Side-chain replacements in a minibinder against a glyoxalase family protein

The target was a glyoxalase/bleomycin resistance/dioxygenase family protein from Aeromonadaceae: MFAFHHVTISVRELDTAEGFYRGLGFVPAYRWQDDEGQLQICHLRLGQALLELYCFRPVDDPELSAMPPWAHGFRLGLRHFALQVDDLDRALNALHGAGMLVDKPSPVKGQTCARYVFILDPDGNSVELLEGPLVEIQRPESDSLGR

The starting binder had 94 residues: GLEGMSQKELRRELQELQLELSDIYEKLTPENKQEIMRIFAEKIKERFGQDTSSIGSMEAFFREALKSDPEELRKSIALFREMIPIAERILREQ

Computed backbone of the complex, before any changes:
């Protein structure tokens, strides 16, 4: 039996990234580094979710590797992770008022949730904010997987 | 034209245009990438009435465009067909 444990993202500076994710409600849980400080790790917890931050030097310049927003889903690999909020407008207003957003994004209506939008952390990592639970797929009348 | 195409066919056409524009985009300087994003946001506002000035809003817009009905798919295809020559001109001039 498996359980979800964590997601890892790479960041330019641990203190800067930790500050951003603390603003989203994450709480620091663990830090580690090698002897020279060239490899650093931070763990942040939000409820049962664990986010791992890598700060590994030298840093690859994210501007050279950025995908255009219309192509994000075509590249194989991990894309982003998501955080659920009860009230997306209230959350975005609070984050914007706290100086955590360069520009306040405009949410879009989703096919599988009420509304969502992406925000960027200080290193350009995408975080999806979504409102409400996922829309469940309607299942036939049976004892199948729809429970 | 596009009027005779199914939703599936329109989605495939849009995906092909998105990949074509990505190939051009990857060759642009950071400054010209920002210029393309600015032009996109203006045209999305004009054609769809949607504010995509933030990168997160634009990413969500494009993600939903692929799932849209045939009318919205045709509008998105027209947008990308307009943007490709613009991007090609910018690449040529950099």
């Amino acid at each position: 039996m498996f359980a979800f444990h964590h997601v890892t993202i790479s960041v330019r500076e641990l203190d800067t990234a930790e500050g951003f994710y603390r603003g989203l409600g994450f709480v620091p849980a663990y830090r580690w580094q090698d002897d020279e400080g060239q490899l650093q790790i931070c763990h942040l917890r939000l409820g049962q979710a664990l986010l791992e931050l890598y700060c590994f030097r030298p840093v690859d310049d994210p501007e050279l590797s950025a995908m255009p927003p219309w192509a994000h889903g075509f590249r194989l690999g991990l894309r982003h992770f998501a955080l659920q909020v009860d009230d997306l407008d209230r959350a975005l207003n609070a984050l914007h008022g706290a100086g955590m957003l360069v520009d306040k994004p405009s949410p879009v209506k989703g096919q599988t949730c009420a509304r969502y939008v992406f925000i960027l952390d200080p290193d350009g990592n995408s975080v999806e904010l979504l409102e409400g639970p996922l829309v469940e797929i309607q299942r036939p009348e049976s004892d199948s997987l729809g429970r | 034209g596009l009027e005779g195409m199914s939703q599936k066919e329109l989605r495939r056409e849009l995906q092909e245009l998105q990949l074509e524009l990505s190939d051009i985009y990857e060759k642009l300087t950071p400054e010209n990438k920002q210029e393309i994003m600015r032009i996109f946001a203006e045209k999305i506002k004009e054609r769809f009435g949607q504010d995509t000035s933030s990168i997160g809003s634009m990413e969500a817009f494009f993600r939903e465009a692929l799932k849209s009905d045939p009318e919205e798919l045709r509008k998105s295809i027209a947008l990308f067909r307009e943007m490709i020559p613009i991007a090609e001109r910018i690449l040529r001039e950099q």

The site had two parts. A target loop carrying P68, P69 and W70, with H72 and F74 just beyond it, met side chains from all four binder helices. Beside it, target strands bearing Y116, F118, L120, S126 and E128 lay against binder helix 3. All structures and binding outcomes here were computed, not measured. Each variant was built on and compared with the best design so far, called the reference.

The first variant combined M58→N and E64→W in binder helix 3. M58 had rested on target P69, while E64 had touched target G110 and hydrogen-bonded to Y116. One would expect this variant to bind more weakly than the reference, and it was set aside. No reliable pose emerged, so the contacts offered no explanation, and neither replacement could be blamed alone.

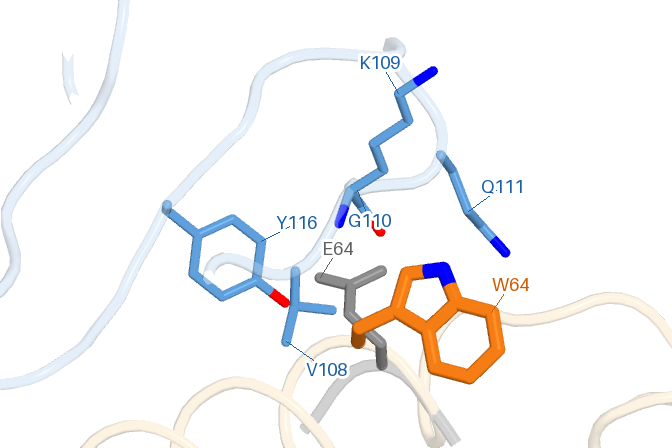
E64→W, with the old side chain in gray, the new one in orange, and target residues including G110 and Y116 in blue. Each close-up shows one of several predicted models, with close polar atoms joined by dashes; some don't hold up in repeat predictions, and the text doesn't count them.

The next variant carried S22→Y in helix 1, D51→Q in a loop and K67→H in helix 3. S22 had hydrogen-bonded to target W70, D51 had grazed target S106, and K67 had touched target Q111. In the model, the variant engaged the target about as strongly as the reference did, and it was not kept. Y22 exchanged the W70 bond for one to target R75 and lay against M67, P68 and A71. H67 still touched Q111, Q51 made no lasting contact, and binder S54 left target P105. Gains and losses may have cancelled.

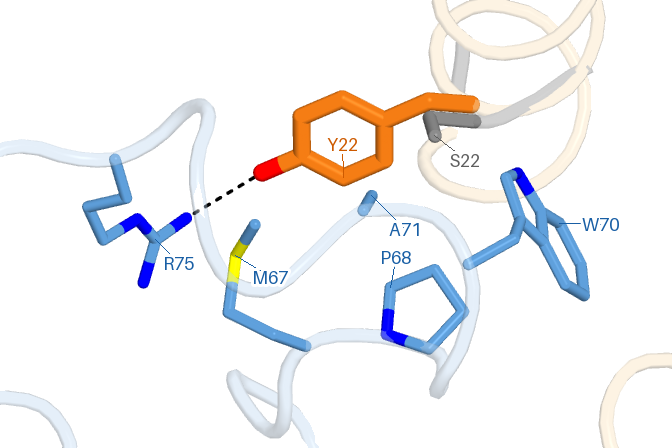
S22→Y beside target M67, P68, W70, A71 and R75.

S57→L altered a helix 3 serine that had touched target P105 and hydrogen-bonded to the backbone of S106. Predicted affinity fell relative to the reference, so serine stayed. The variant could not be placed with confidence; possibly leucine was too bulky to sit so near the target backbone.

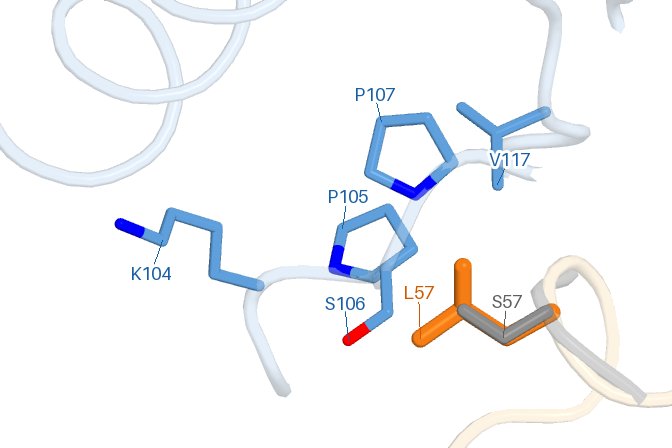
S57→L laid onto the earlier design's pose, near target P105, S106 and V117.

E59→M replaced a helix 3 glutamate that had lain among target P69, H72 and F118, hydrogen-bonding to H72 and S126. The modelled interaction gained strength, and this variant became the reference. Methionine kept the same packing partners without either hydrogen bond. Burying a carboxylate among rings probably cost more in lost hydration than those bonds repaid, whereas a flexible nonpolar chain could fill the space cheaply.

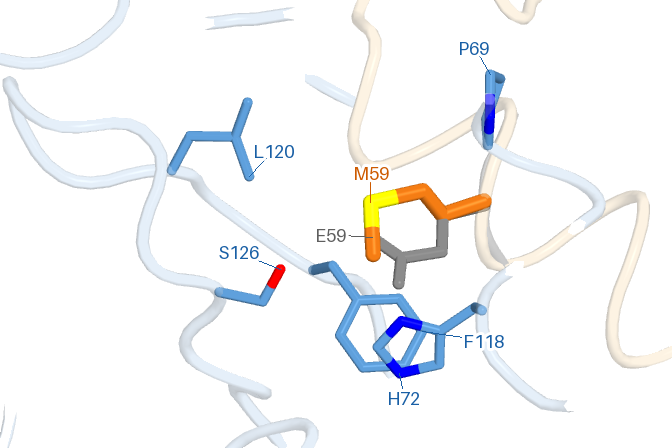
E59→M among target P69, H72, F118 and S126.

Q18→M in helix 1, K33→R in helix 2 and the loop replacement Q50→M came together. Q18 had lain against target W70 and F74, K33 had formed a salt bridge with target E63, and Q50 had only brushed target V108. This form was predicted to grip the target more tightly, and all three replacements were carried forward. M18 kept both aromatic contacts and a backbone hydrogen bond to W70, R33 traded the salt bridge for contact with target A66, and M50 settled on V108. Added nonpolar contact may have helped, although the contributions could not be separated.

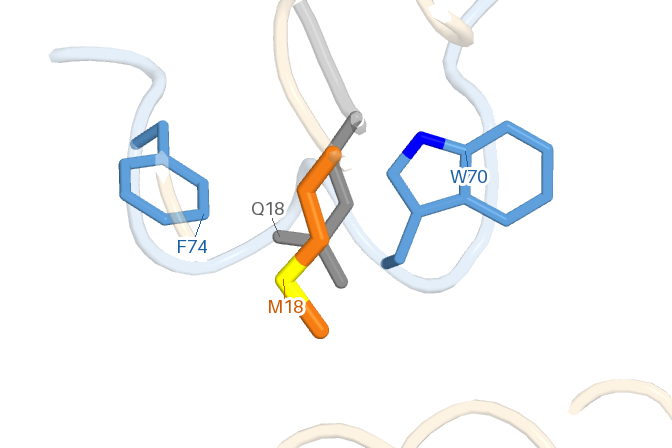
Q18→M against target W70 and F74.

M59→Y put an aromatic ring where methionine had met target P69, H72 and F118. One would expect this variant to bind more weakly than the reference, so methionine was retained. Tyrosine touched the same residues, but binder R63 lost a hydrogen bond to target Y116, while binder R33 gained a salt bridge to target E63. The rigid ring probably fitted less easily and disturbed its neighbours.

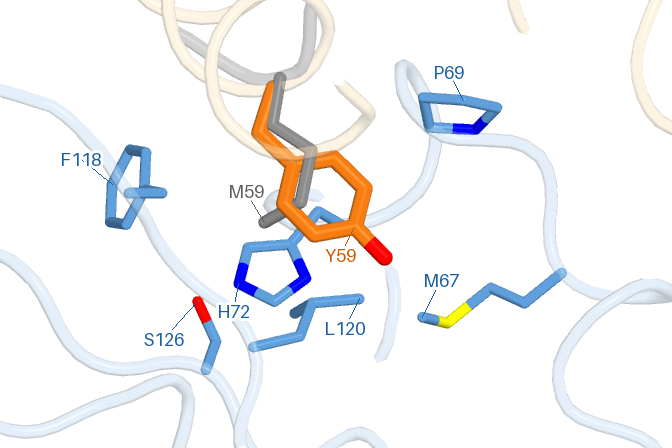
M59→Y among target P69, H72, F118 and L120.

M37→L changed a helix 2 residue that had rested on target P69. The modelled variant engaged the target more strongly than the reference did and took its place. Leucine kept the proline contact, and binder R33 formed a salt bridge with target E63. Having fewer rotatable bonds than methionine, leucine may have provided similar packing with less loss of freedom.

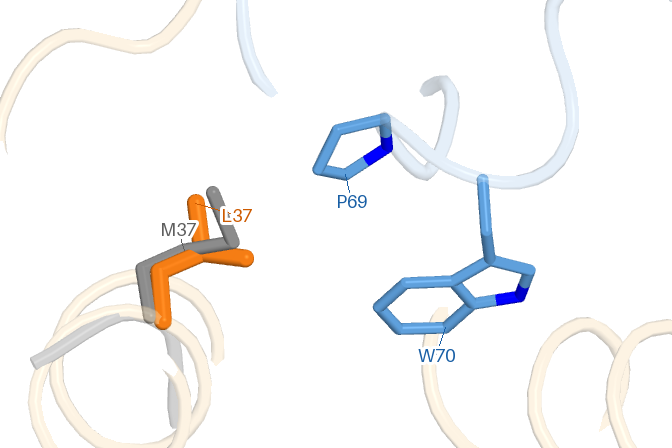
M37→L beside target P69 and W70.

E26→L in helix 1 was paired with F40→M in helix 2. E26 had touched target P68 and formed a salt bridge with R75, and F40 had lain against target W70. Computed affinity rose, and the pair entered the reference. L26 now met target S65, M40 stayed on W70, and binder S22 reached P68. Binder R33 gave up its salt bridge and its contact with target A66 for hydrogen bonds to the backbone of target E63 and L64, while binder M50 left target V108. The binder seemed to have settled better along this stretch, through either replacement or both.

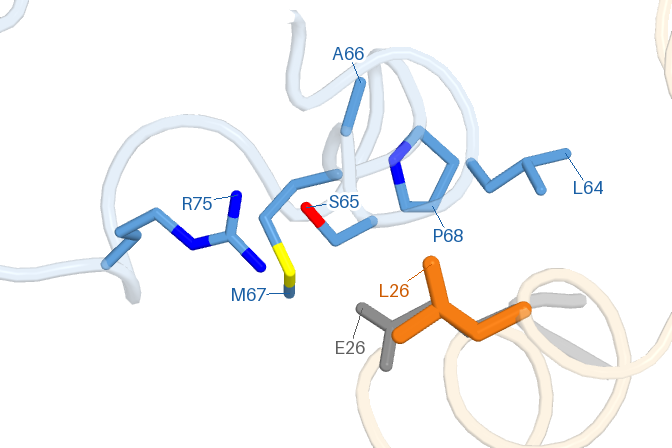
E26→L near target S65, P68 and R75.

Another variant combined R33→M, M58→L and F62→Y. R33 had held the backbone of target E63 and L64, M58 had touched target P69 and W70, and F62, also in helix 3, had met W70. The predicted interaction lost a great deal of strength against the reference, which stood. No dependable pose was found. Methionine could not supply arginine's hydrogen bonds, and the other replacements may have upset the fit around W70, but the cause remained unresolved.

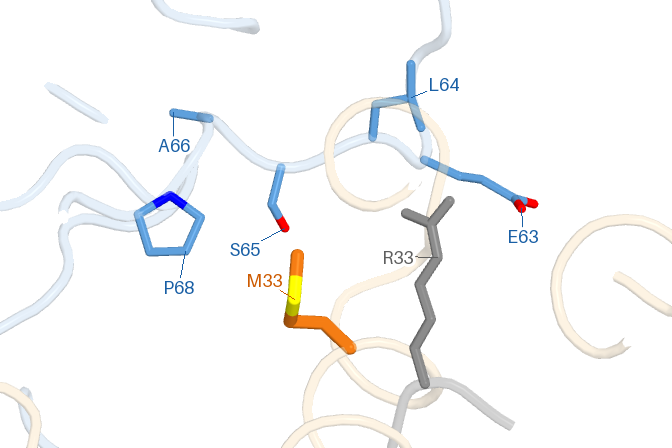
R33→M near target E63, L64 and A66.

E64→Y replaced the binder glutamate that now touched target V108 and hydrogen-bonded to Y116. This form was predicted to grip the target less tightly and was dropped. Tyrosine lay against target Q111 and Y116 without the hydrogen bond. Binder R63 also lost its bond to Y116 and binder L26 left target S65, although binder A60 gained a backbone bond to Y116. Glutamate probably supported a polar arrangement around Y116 that ring packing could not replace.

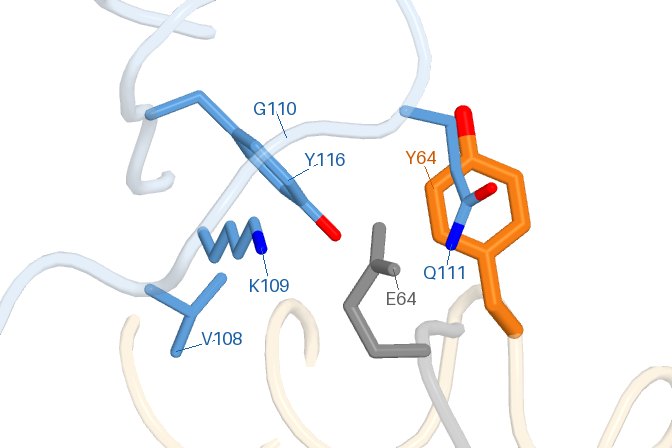
E64→Y beside target V108, Q111 and Y116.

S57→A removed the hydroxyl from the serine that had bonded to the backbone of target S106. One would expect this variant to bind about as tightly as the reference, which was left unchanged. Alanine only skimmed target P105, S106, V117 and F118, and binder S22 lost its bond to target W70. The bond at position 57 thus seemed dispensable, suggesting that leucine's difficulty had been its size.

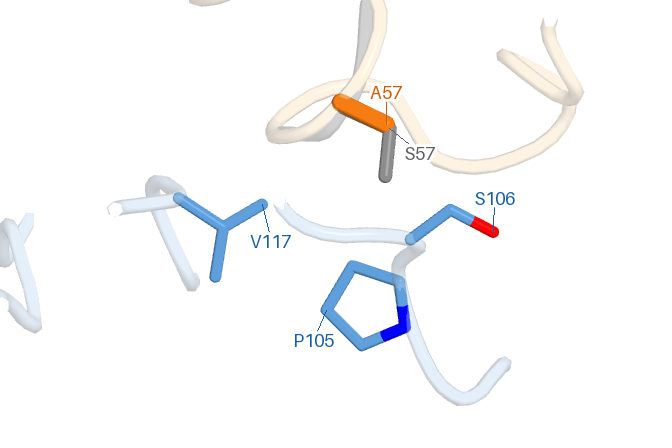
S57→A near target P105, S106 and V117.

S22→I and A60→I enlarged two small binder residues. S22 had touched target P68 and bonded to W70, while A60 in helix 3 had nestled against target V108, Y116 and F118. In the prediction, the variant engaged the target far less strongly than the reference did, and it was discarded. The pose shifted, placing I22 against target P68, W70, A71 and F74, and I60 against target F118, L120 and S126. Binder R33 lost its backbone bonds, and binder D51 approached the like charge of target D103. One or both branched side chains had probably pushed the binder out of position.

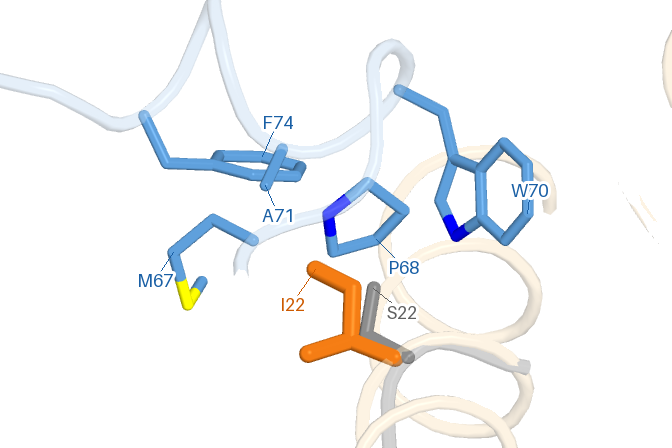
S22→I near target P68, W70, A71 and F74, with the old binder laid onto the new pose.

L17→A, I55→T and S76→M lay in helices 1, 3 and 4. Of the old residues, only I55 had made steady contact, with target P69 and L120. Predicted affinity stayed roughly level, and the reference was retained. T55 kept the L120 contact alone, while A17 and M76 made no lasting contact. Position 55 apparently did not need to reach P69, which other binder residues also covered.

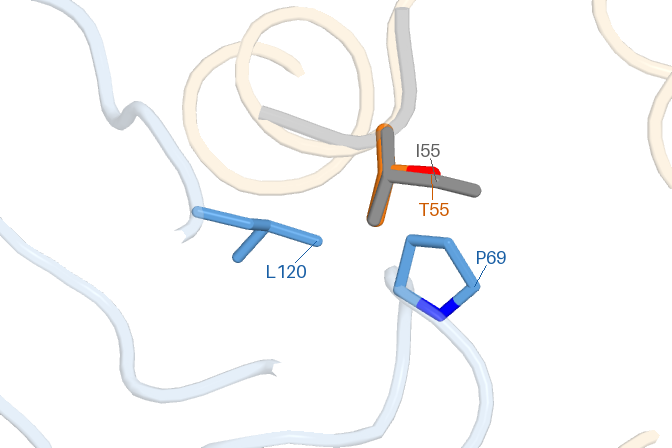
I55→T beside target P69 and L120.

L19→I in helix 1 accompanied G56→L and E64→I in helix 3. L19 had touched target F74, G56 had grazed target V117 and F118, and E64 had met target V108 and bonded to Y116. The computed interaction lost much of its strength against the reference, and nothing was carried forward. No trustworthy pose was available to explain this, though crowding at position 56 and loss of the glutamate's hydrogen bond were both plausible.

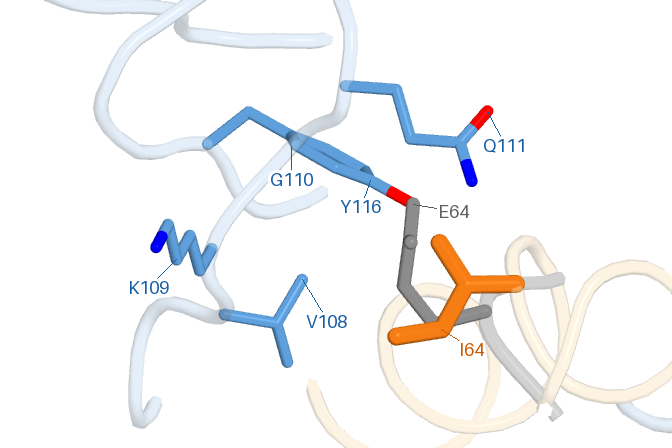
E64→I laid onto the earlier design's pose, near target V108, G110 and Y116.

S22→Y was then made alone, replacing the serine that had touched target P68 and bonded to W70. This form was expected to grip the target less tightly, and serine stayed. Tyrosine again met target M67, P68 and A71, but without the bond to R75. Binder F62 gained target P69, while L26 left target S65 and R33 lost its backbone bonds. The ring probably disrupted contacts that had not yet formed when it was tolerated earlier, although its companion replacements in that variant might also have masked a cost.

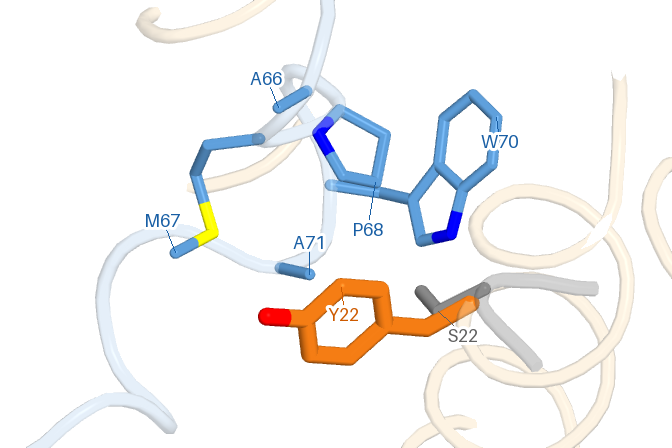
S22→Y beside target M67, P68, W70 and A71.

The best design carried Q18→M, E26→L, K33→R, M37→L, F40→M, Q50→M and E59→M, and was predicted to bind far better than the start. Its sequence was: GLEGMSQKELRRELQELMLELSDIYLKLTPENRQEILRIMAEKIKERFGMDTSSIGSMMAFFREALKSDPEELRKSIALFREMIPIAERILREQ

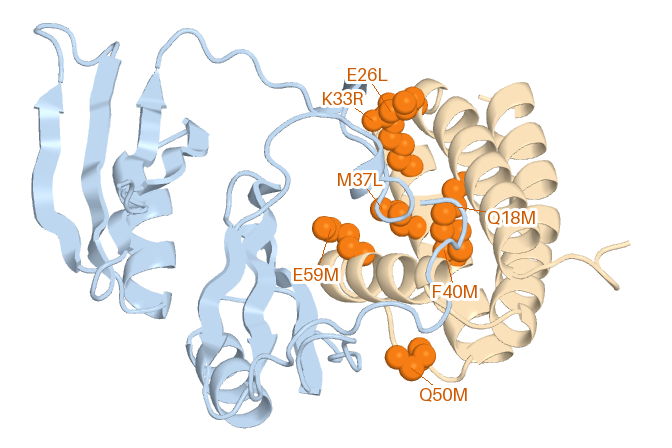
The whole final complex, with the target in pale blue, the binder in pale orange, and side chains that differ from the start as orange spheres.

The predictions favored a largely nonpolar cradle for target P69, W70 and F74, built from binder M18, L19, L21, Y25, L37, M40, M58, F62 and F80. The clearest preferences, each tested alone, were leucine over methionine at binder position 37 and flexible, uncharged methionine over glutamate or tyrosine at 59. M18, L26, R33, M40 and M50 were supported only in combination.

At the edges, the favored design kept polar contacts: binder R33 to the backbone of target E63 and L64, binder R63 to target Y116 and E128, and binder E64 to target Y116. The predictions also favored small residues at binder positions 22 and 57 and, less certainly, at 56 and 60. They argued against adding bulk at those close approaches, and against exchanging the glutamate at 64 for an aromatic or nonpolar side chain.